# A minibinder against an Lrp/AsnC family regulator

The target, an Lrp/AsnC family transcriptional regulator from Paracoccaceae: MQKLEAAGVIDRRVAIVPPERIGLGLTVFVEIVAADHSQDWRDAFAALVAEYREIVEVHRMAGEVDYLLKVVVEDTAAYDSFYLDFTRRLPCRNVTSKFSMERIKATTALPIDTTEP

The starting binder, of 90 residues: SNYILFMEMNTTTNDDGSKTTKIYQEARDVDDDEDKYSYLSLTAIESKDGKDVSIKMYNDKKDKTVTRSEKAKIKILLTFALKEFFKFLQ

The two are predicted to dock like this:
């Protein structure tokens, strides 16, 4: 065991912990075009997104896409279940899922300029 | 070695209330001396009531095209598409 770890079989991947090793293996960015722009739809959307712990971010977008979700699930089967349930419960004109193949950078630090007067 | 360069799943609600889901995946074989691309296209049409689903699948390699049609009892489209895509890449 120690010689295999010294040979680099595990150590680099452990330092960059792949999400599947901690049960969070897939990040999907979901673009939503609402079925309509009514307050009823917005209220239903807000209530629905609050039900899903898989939805970790929700952004209202400018342009053709109305909302962007960041969804984190264990695997593709979990995403299928979420996607089917979500799209049947909320009328959307279009839902596009873009799969994150690699997280190259992630930080919560804001780029704040401290030289201002 | 094969890398998935692009993967997207898109669902559109059609005017008649049916839903069309398309899954598109592209991969490149970086060990090949040629820039060979392979892709999988899957189109699923789900009736308004969700009781009828038809699936058409299209696989292509640079030098040939394979199209498959399948009546689906498959409700897990992404997982199905990934399994078919990995079979194609083998």
């Amino acid at each position: 065991m120690q010689k295999l770890e010294a040979a680099g079989v595990i150590d680099r991947r452990v330092a960059i912990v792949p999400p599947e090793r901690i049960g969070l293996g897939l990040t999907v960015f979901v673009e939503i075009v609402a079925a309509d722009h009514s307050q009823d739809w917005r209220d239903a959307f807000a209530a629905l997104v609050a039900e899903y712990r898989e939805i970790v971010e929700v952004h209202r977008m400018a342009g053709e896409v109305d909302y962007l979700l960041k969804v984190v699930v264990e695997d593709t089967a979990a995403y299928d279940s979420f996607y089917l349930d979500f799209t049947r419960r909320l009328p959307c004109r279009n839902v596009t899922s873009k799969f994150s193949m690699e997280r190259i950078k992630a930080t919560t630090a804001l780029p704040i300029d401290t030289t201002e007067p | 070695s094969n890398y998935i360069l692009f993967m997207e799943m898109n669902t559109t609600t059609n005017d008649d209330g049916s839903k069309t889901t398309k899954i598109y995946q592209e991969a490149r074989d970086v060990d090949d001396d040629e820039d060979k691309y392979s892709y999988l296209s899957l189109t699923a049409i789900e009736s308004k009531d969700g009781k009828d689903v038809s699936i058409k699948m299209y696989n292509d390699k640079k030098d040939k095209t394979v199209t498959r049609s399948e009546k689906a009892k498959i409700k897990i489209l992404l997982t199905f598409a990934l399994k078919e895509f990995f079979k194609f890449l083998q």

The site combines a target strand, Arg93 to Phe99, with a helical face running from Thr76 to Arg88. The binder's first strand pairs with the target strand, while the start of its helix meets target Thr76 and Asp80. All structures and outcomes here are computational predictions, judged at the interface, and none is measured. Each mutant is made from the best design so far, the incumbent, and compared with it.

## The first strand and the start of the helix

The first mutant changes binder phenylalanine 6 to tyrosine, valine 53 to isoleucine and isoleucine 76 to asparagine. Only Ile76 reaches the target, grazing Asp80. The mutant comes out ahead in the prediction and becomes the incumbent. Asn76 also only grazes Asp80. An amide may suit that acidic neighbour, but no single replacement can take the credit.

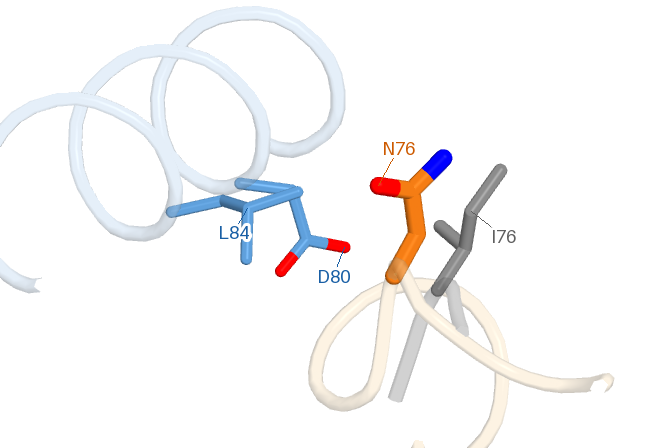
Isoleucine 76 to asparagine near target Asp80 and Leu84, with the old side chain gray, the new one orange and target residues blue. Here and below, any dashes link polar atoms that lie close in one sampled model; the text goes by what most predictions agree on, which may be fewer bonds.

Next, binder serine 1 and glutamate 8 both go to leucine. Ser1 has no steady contact, while Glu8 rests against target Thr96 and Lys98. This pair falls far behind, with no reliable binding arrangement predicted. Losing a negative charge near Lys98 might matter, but so might the altered terminus.

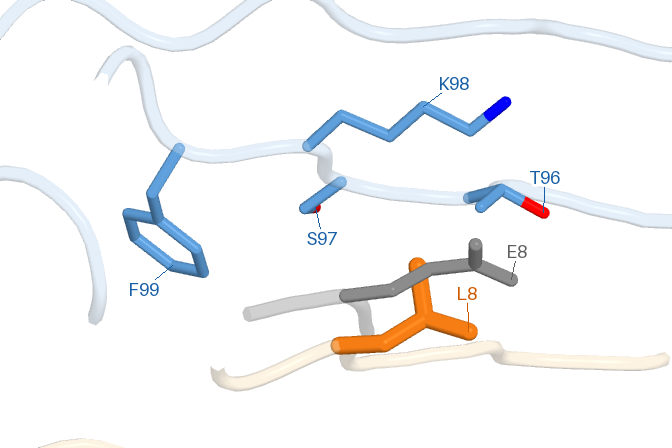
Glutamate 8 to leucine beside target Thr96 to Phe99.

Another mutant takes binder serine 1 to tryptophan and methionine 9 to asparagine. Met9 packs against target Tyr83 and pairs its backbone with Ser97. The prediction puts it far behind and cannot place the binder with confidence. A short amide is probably a poor substitute against an aromatic ring, though Trp1 may share the blame.

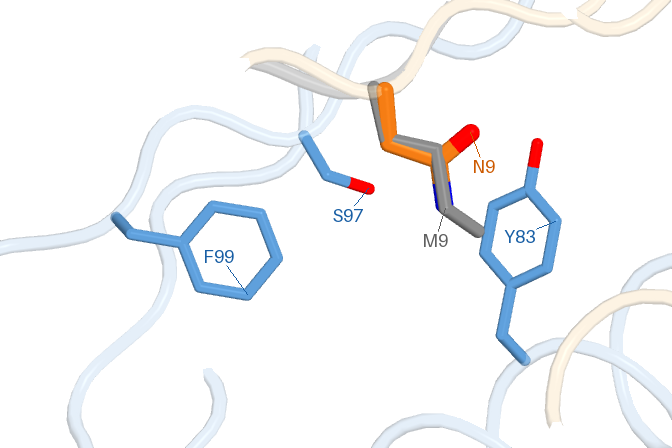
Methionine 9 to asparagine, overlaid on the earlier pose, with target Tyr83, Ser97 and Phe99.

Binder leucine 78 to tyrosine stands alone. The leucine nestles against target Thr76 and Phe99, and its backbone hydrogen-bonds to Asp80. The mutant comes out far behind, without a dependable pose. The likely reason is that a long ring with a hydroxyl tip does not fit this nonpolar niche.

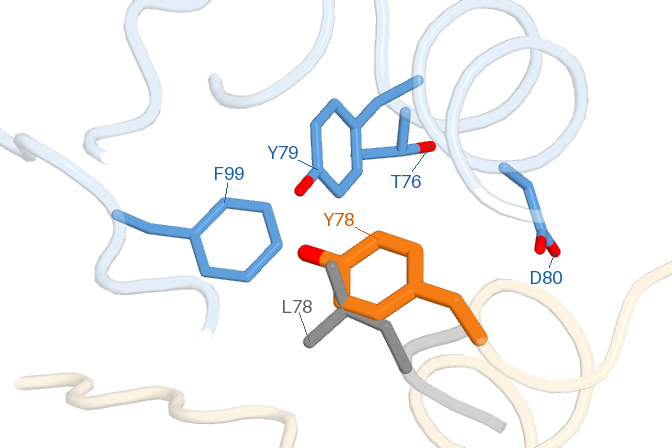
Leucine 78 to tyrosine among target Thr76, Tyr79, Asp80 and Phe99.

Binder lysine 51 to phenylalanine alters a fourth-strand residue with no lasting target contact. It comes out ahead in the prediction and is kept. Phe51 also stays clear of the target, but binder Thr79 gains a hydrogen bond to the backbone of target Ala77, and binder Leu82 leaves target Thr76. The benefit is presumably indirect.

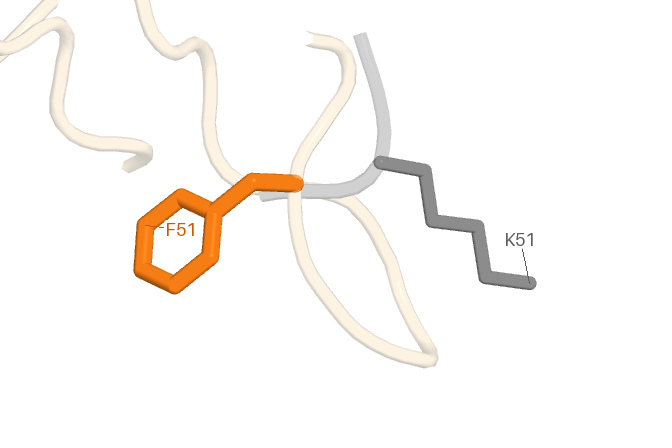
Lysine 51 to phenylalanine, with no target residue close enough to draw.

Binder threonine 11 to valine is then combined with leucine 78 to tyrosine. Thr11 packs on target Tyr83, hydrogen-bonds to it through side chain and backbone, and pairs with Val95; Leu78 sits as before. The combination lands far behind. In a shifted pose, Val11, lacking a hydroxyl, keeps the packing and pairing but neither bond to Tyr83. Tyr78 loses the backbone bond to Asp80, and binder Met9 leaves Tyr83. Since Tyr78 is harmful alone, the cost of valine is unknown.

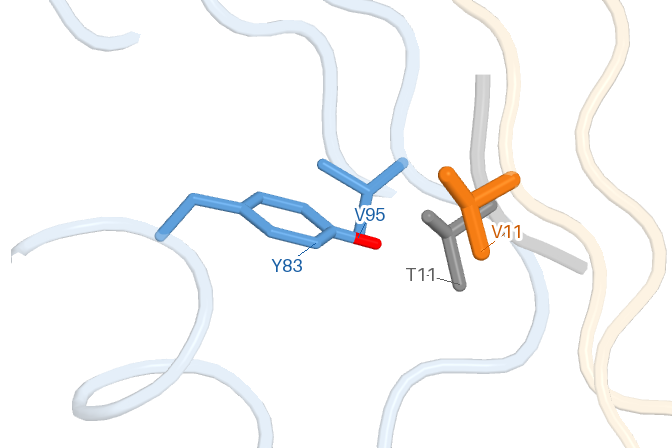
Threonine 11 to valine beside target Tyr83 and Val95.

## The rim and the paired strand

Binder glutamate 26 to serine shortens a second-strand residue that brushes target Leu4. The mutant comes out level in the prediction, and the incumbent stays. Ser26 makes no steady contact, so that light touch probably contributes little.

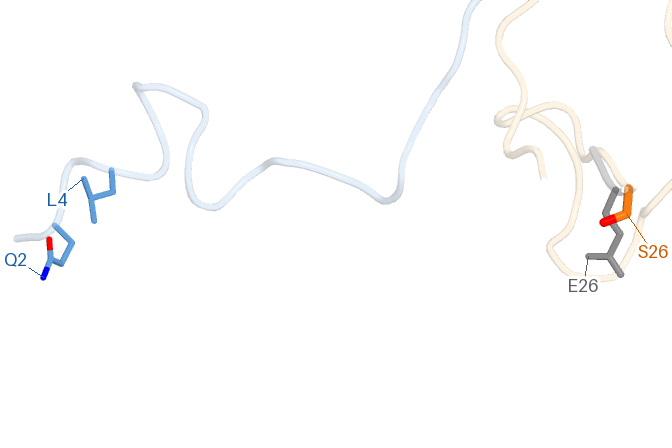
Glutamate 26 to serine near target Gln2 and Leu4.

Binder tyrosine 3 to tryptophan comes with methionine 9 to phenylalanine. Tyr3 pairs its backbone with target Val17, while Met9 lies against Tyr83. Together they finish far behind. Trp3 trades its pairing for packing on target Ala15 and Pro18, and Phe9 touches Tyr79, Tyr83, Ser97 and Phe99. Meanwhile binder Lys75 leaves target Leu84, and binder Leu77 loses its backbone bond to Asp80. The rigid ring may be wedging the helix away, although Trp3 could also be responsible.

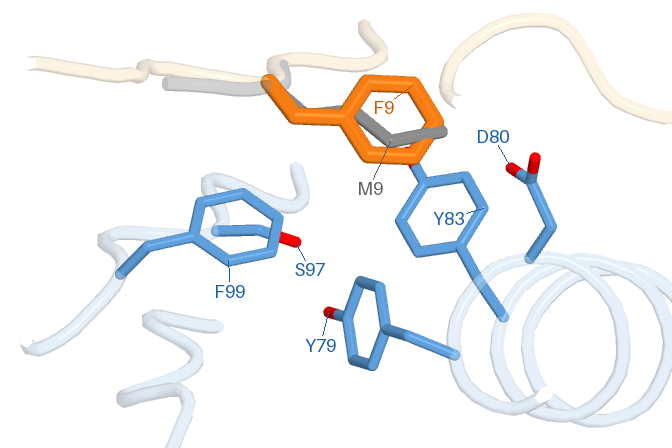
Methionine 9 to phenylalanine among target Tyr79, Asp80, Tyr83, Ser97 and Phe99.

The next pair is binder asparagine 2 to tyrosine and alanine 44 to lysine. Asn2 leans on target Pro18, and Ala44 has no steady contact. The prediction places this mutant ahead, making it the incumbent. Neither new residue holds on to the target, though binder Leu82 returns to target Thr76. The contacts offer little explanation.

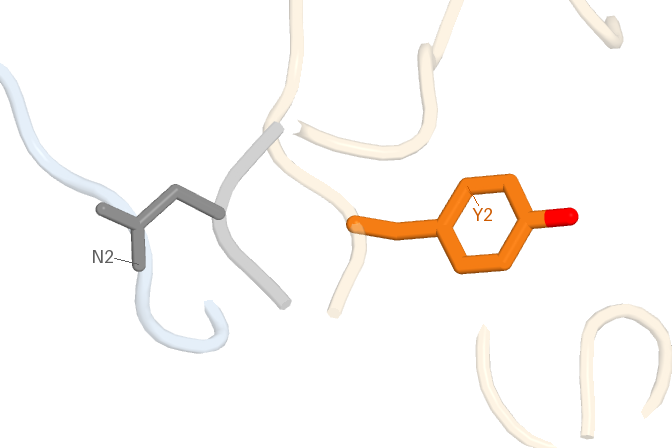
Asparagine 2 to tyrosine, with the old binder overlaid on the new pose and no target residue near enough to draw.

Binder methionine 7 to histidine and methionine 9 to glutamine alter the residues resting on target Phe99 and Tyr83, respectively. This mutant trails far behind. Both new side chains keep those partners, but binder Thr79 loses its bond to target Ala77. Polar groups are costly to shield from water, so the same contacts are probably worth less.

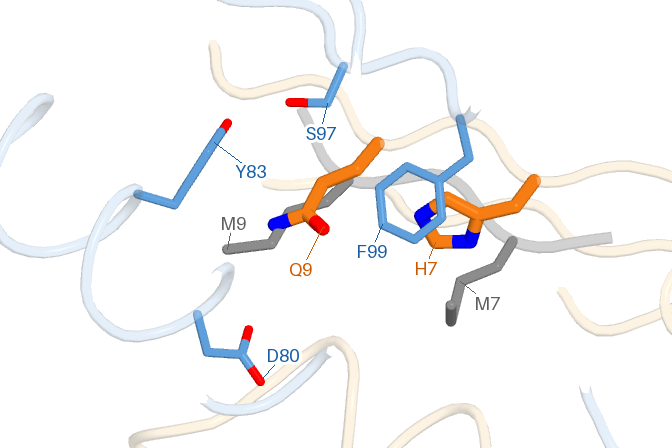
Methionine 9 to glutamine and methionine 7 to histidine, with target Asp80, Tyr83, Ser97 and Phe99.

## The loop before the helix

Three binder replacements follow: aspartate 15 to tyrosine, asparagine 76 to glutamine and phenylalanine 86 to tyrosine. Asp15 skims target Arg93, Asn76 now packs on Asp80, and Phe86 has no steady contact. The trio comes out far behind in the prediction, which finds no trustworthy pose. Any of the three could be the cause.

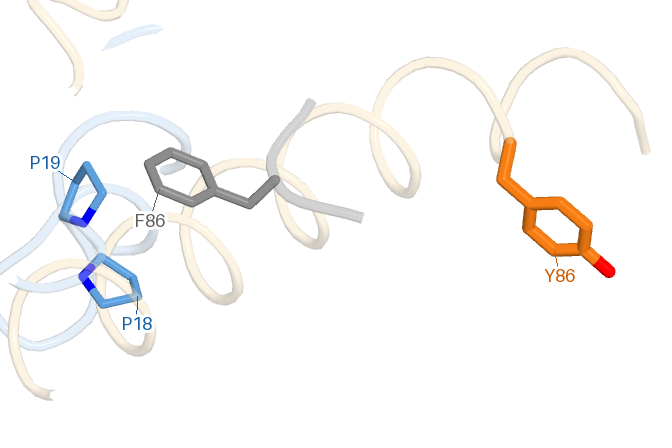
Phenylalanine 86 to tyrosine, overlaid on the earlier pose, near target Pro18 and Pro19.

Binder asparagine 76 to methionine changes only the loop residue lying against target Asp80. It too ends far behind, with no settled placement. Methionine and glutamine both reach farther than asparagine or the original isoleucine, which suggests that length matters here.

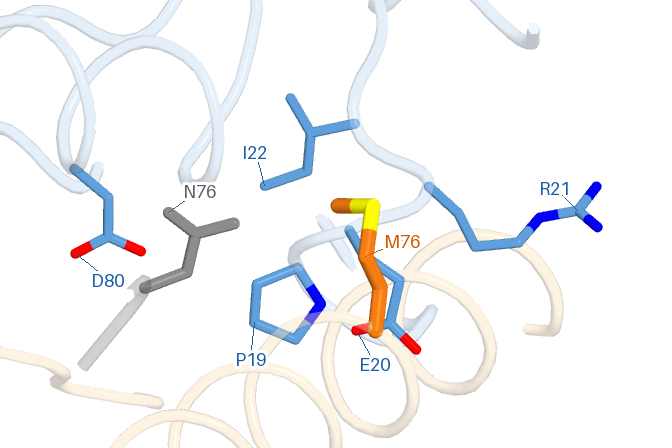
Asparagine 76 to methionine, overlaid on the earlier pose, with target Pro19 to Ile22 and Asp80.

## Along the target strand

Binder threonine 13 to tyrosine is paired with lysine 19 to leucine. Thr13 hydrogen-bonds to the backbone of target Cys92 and pairs with Arg93, while Lys19 bonds to the backbone of Thr87. This mutant comes out ahead and takes over as incumbent. Tyr13 keeps the pairing, packs against Pro91, Cys92 and Arg93, and hydrogen-bonds to the backbones of Thr87 and Leu90. Leu19 has no steady contact, and binder Thr11 adds a backbone bond to target Asn94. Tyrosine plausibly covers the loop with its ring while its hydroxyl takes over the lysine's role, though neither replacement is tested alone.

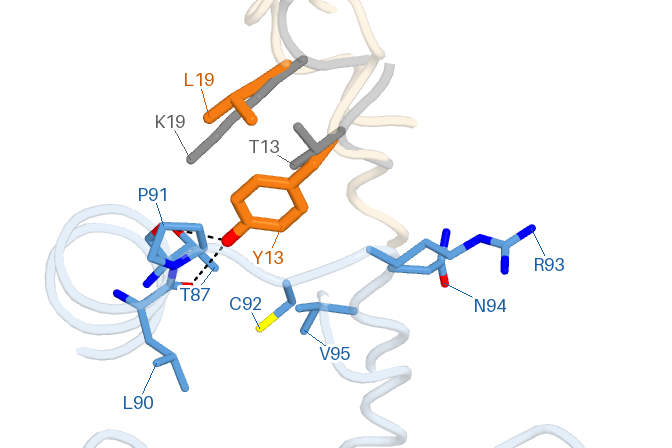
Threonine 13 to tyrosine and lysine 19 to leucine, with target Thr87 and Leu90 to Val95.

Binder leucine 5 to tyrosine accompanies glutamate 8 to tryptophan. Leu5 grazes target Met101, and Glu8 rests on Thr96. The prediction shows about a tie, so neither is kept. Tyr5 still grazes Met101, Trp8 only brushes Ser97 and Phe99, and binder Asn10 gains a bond to the backbone of target Val95. Neither ring appears to find a pocket.

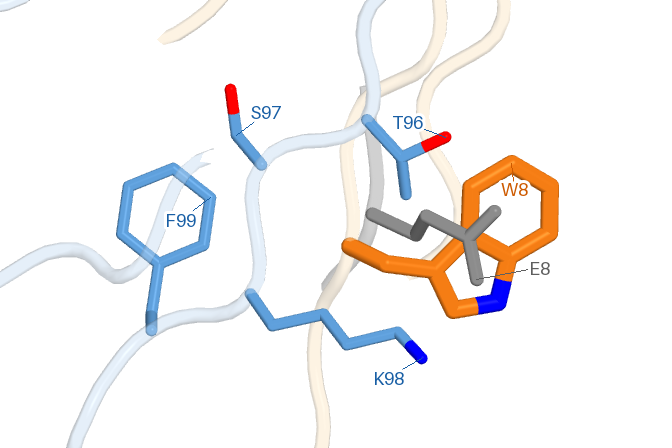
Glutamate 8 to tryptophan beside target Thr96 to Phe99.

Binder glutamate 8 to tyrosine, alone, again replaces the residue on target Thr96. It comes out even with the incumbent and is set aside. Tyr8 merely skims Ser97 and Phe99. The charge thus seems dispensable, so its loss alone is unlikely to explain the earlier Leu1 and Leu8 result.

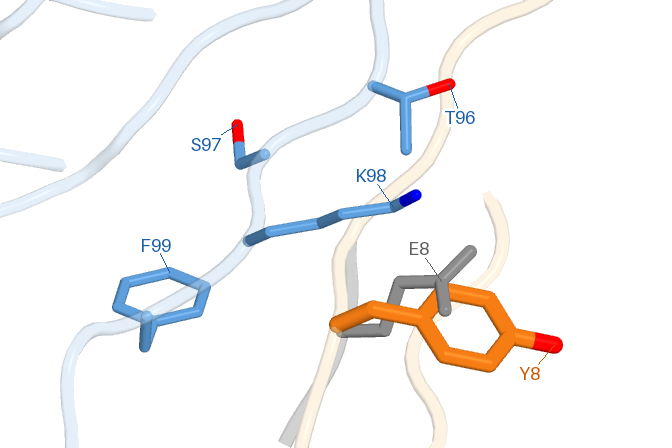
Glutamate 8 to tyrosine beside target Thr96 to Phe99.

A further mutant changes binder asparagine 10 to threonine, threonine 11 to asparagine and threonine 79 to glutamine. Asn10 hydrogen-bonds to target Asn94 and Thr96, Thr11 to Tyr83 and Asn94, and Thr79 to Thr76, Ala77 and Asp80. It drops far behind in the prediction. The pose shifts, positions 10 and 11 lose Asn94, Gln79 only packs on Ala77, and binder Tyr13 loses part of its hold on the target loop. These hydrogen bonds probably need precise geometry that polarity alone cannot supply.

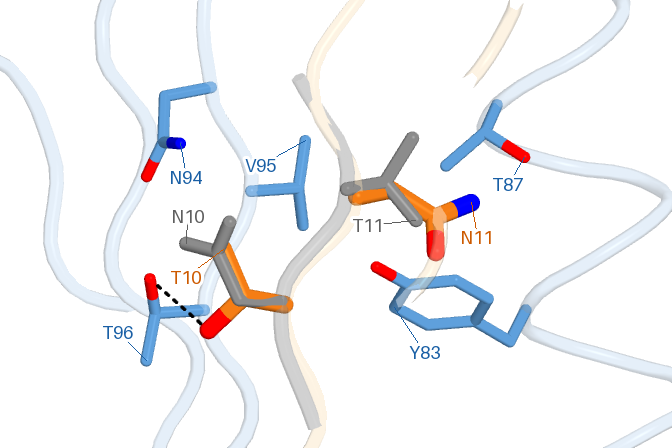
Threonine 11 to asparagine and asparagine 10 to threonine, with target Tyr83, Thr87 and Asn94 to Thr96.

## The whole interface

The best design carries Tyr2, Tyr6, Tyr13, Leu19, Lys44, Phe51, Ile53 and Asn76, and comes out far ahead of the start, with a confidently predicted interface.

Its sequence: SYYILYMEMNTTYNDDGSLTTKIYQEARDVDDDEDKYSYLSLTKIESKDGFDISIKMYNDKKDKTVTRSEKAKIKNLLTFALKEFFKFLQ

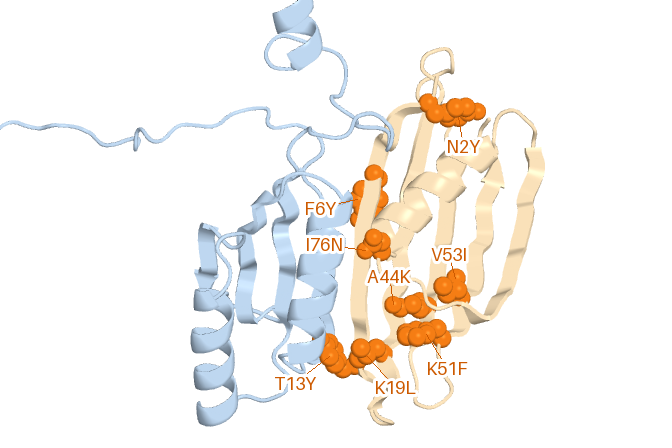
The final complex, with the target pale blue, the binder pale orange and side chains that differ from the start as orange spheres.

The predictions favor a binder strand paired with target Arg93, Val95 and Ser97. Along it, they favor flexible, nonpolar methionines at binder positions 7 and 9, against target Phe99 and Tyr83, and small hydrogen-bonding residues at 10 to 12, facing Tyr83, Asn94 and Thr96. Tyrosine at 13, alongside leucine at 19, suits the target loop around Pro91. At the binder helix, they favor a compact Asn76, a snug Leu78 and a hydrogen-bonding Thr79, with the backbone of 77 to 79 bonded to target Asp80.

The clearest things to avoid are tyrosine at binder position 78 and methionine at 76. Polar or aromatic replacements at 9 and a reshuffling of 10, 11 and 79 also fare badly, though only tested in combination. Aromatic rings at 8 and serine at 26 bring no predicted gain.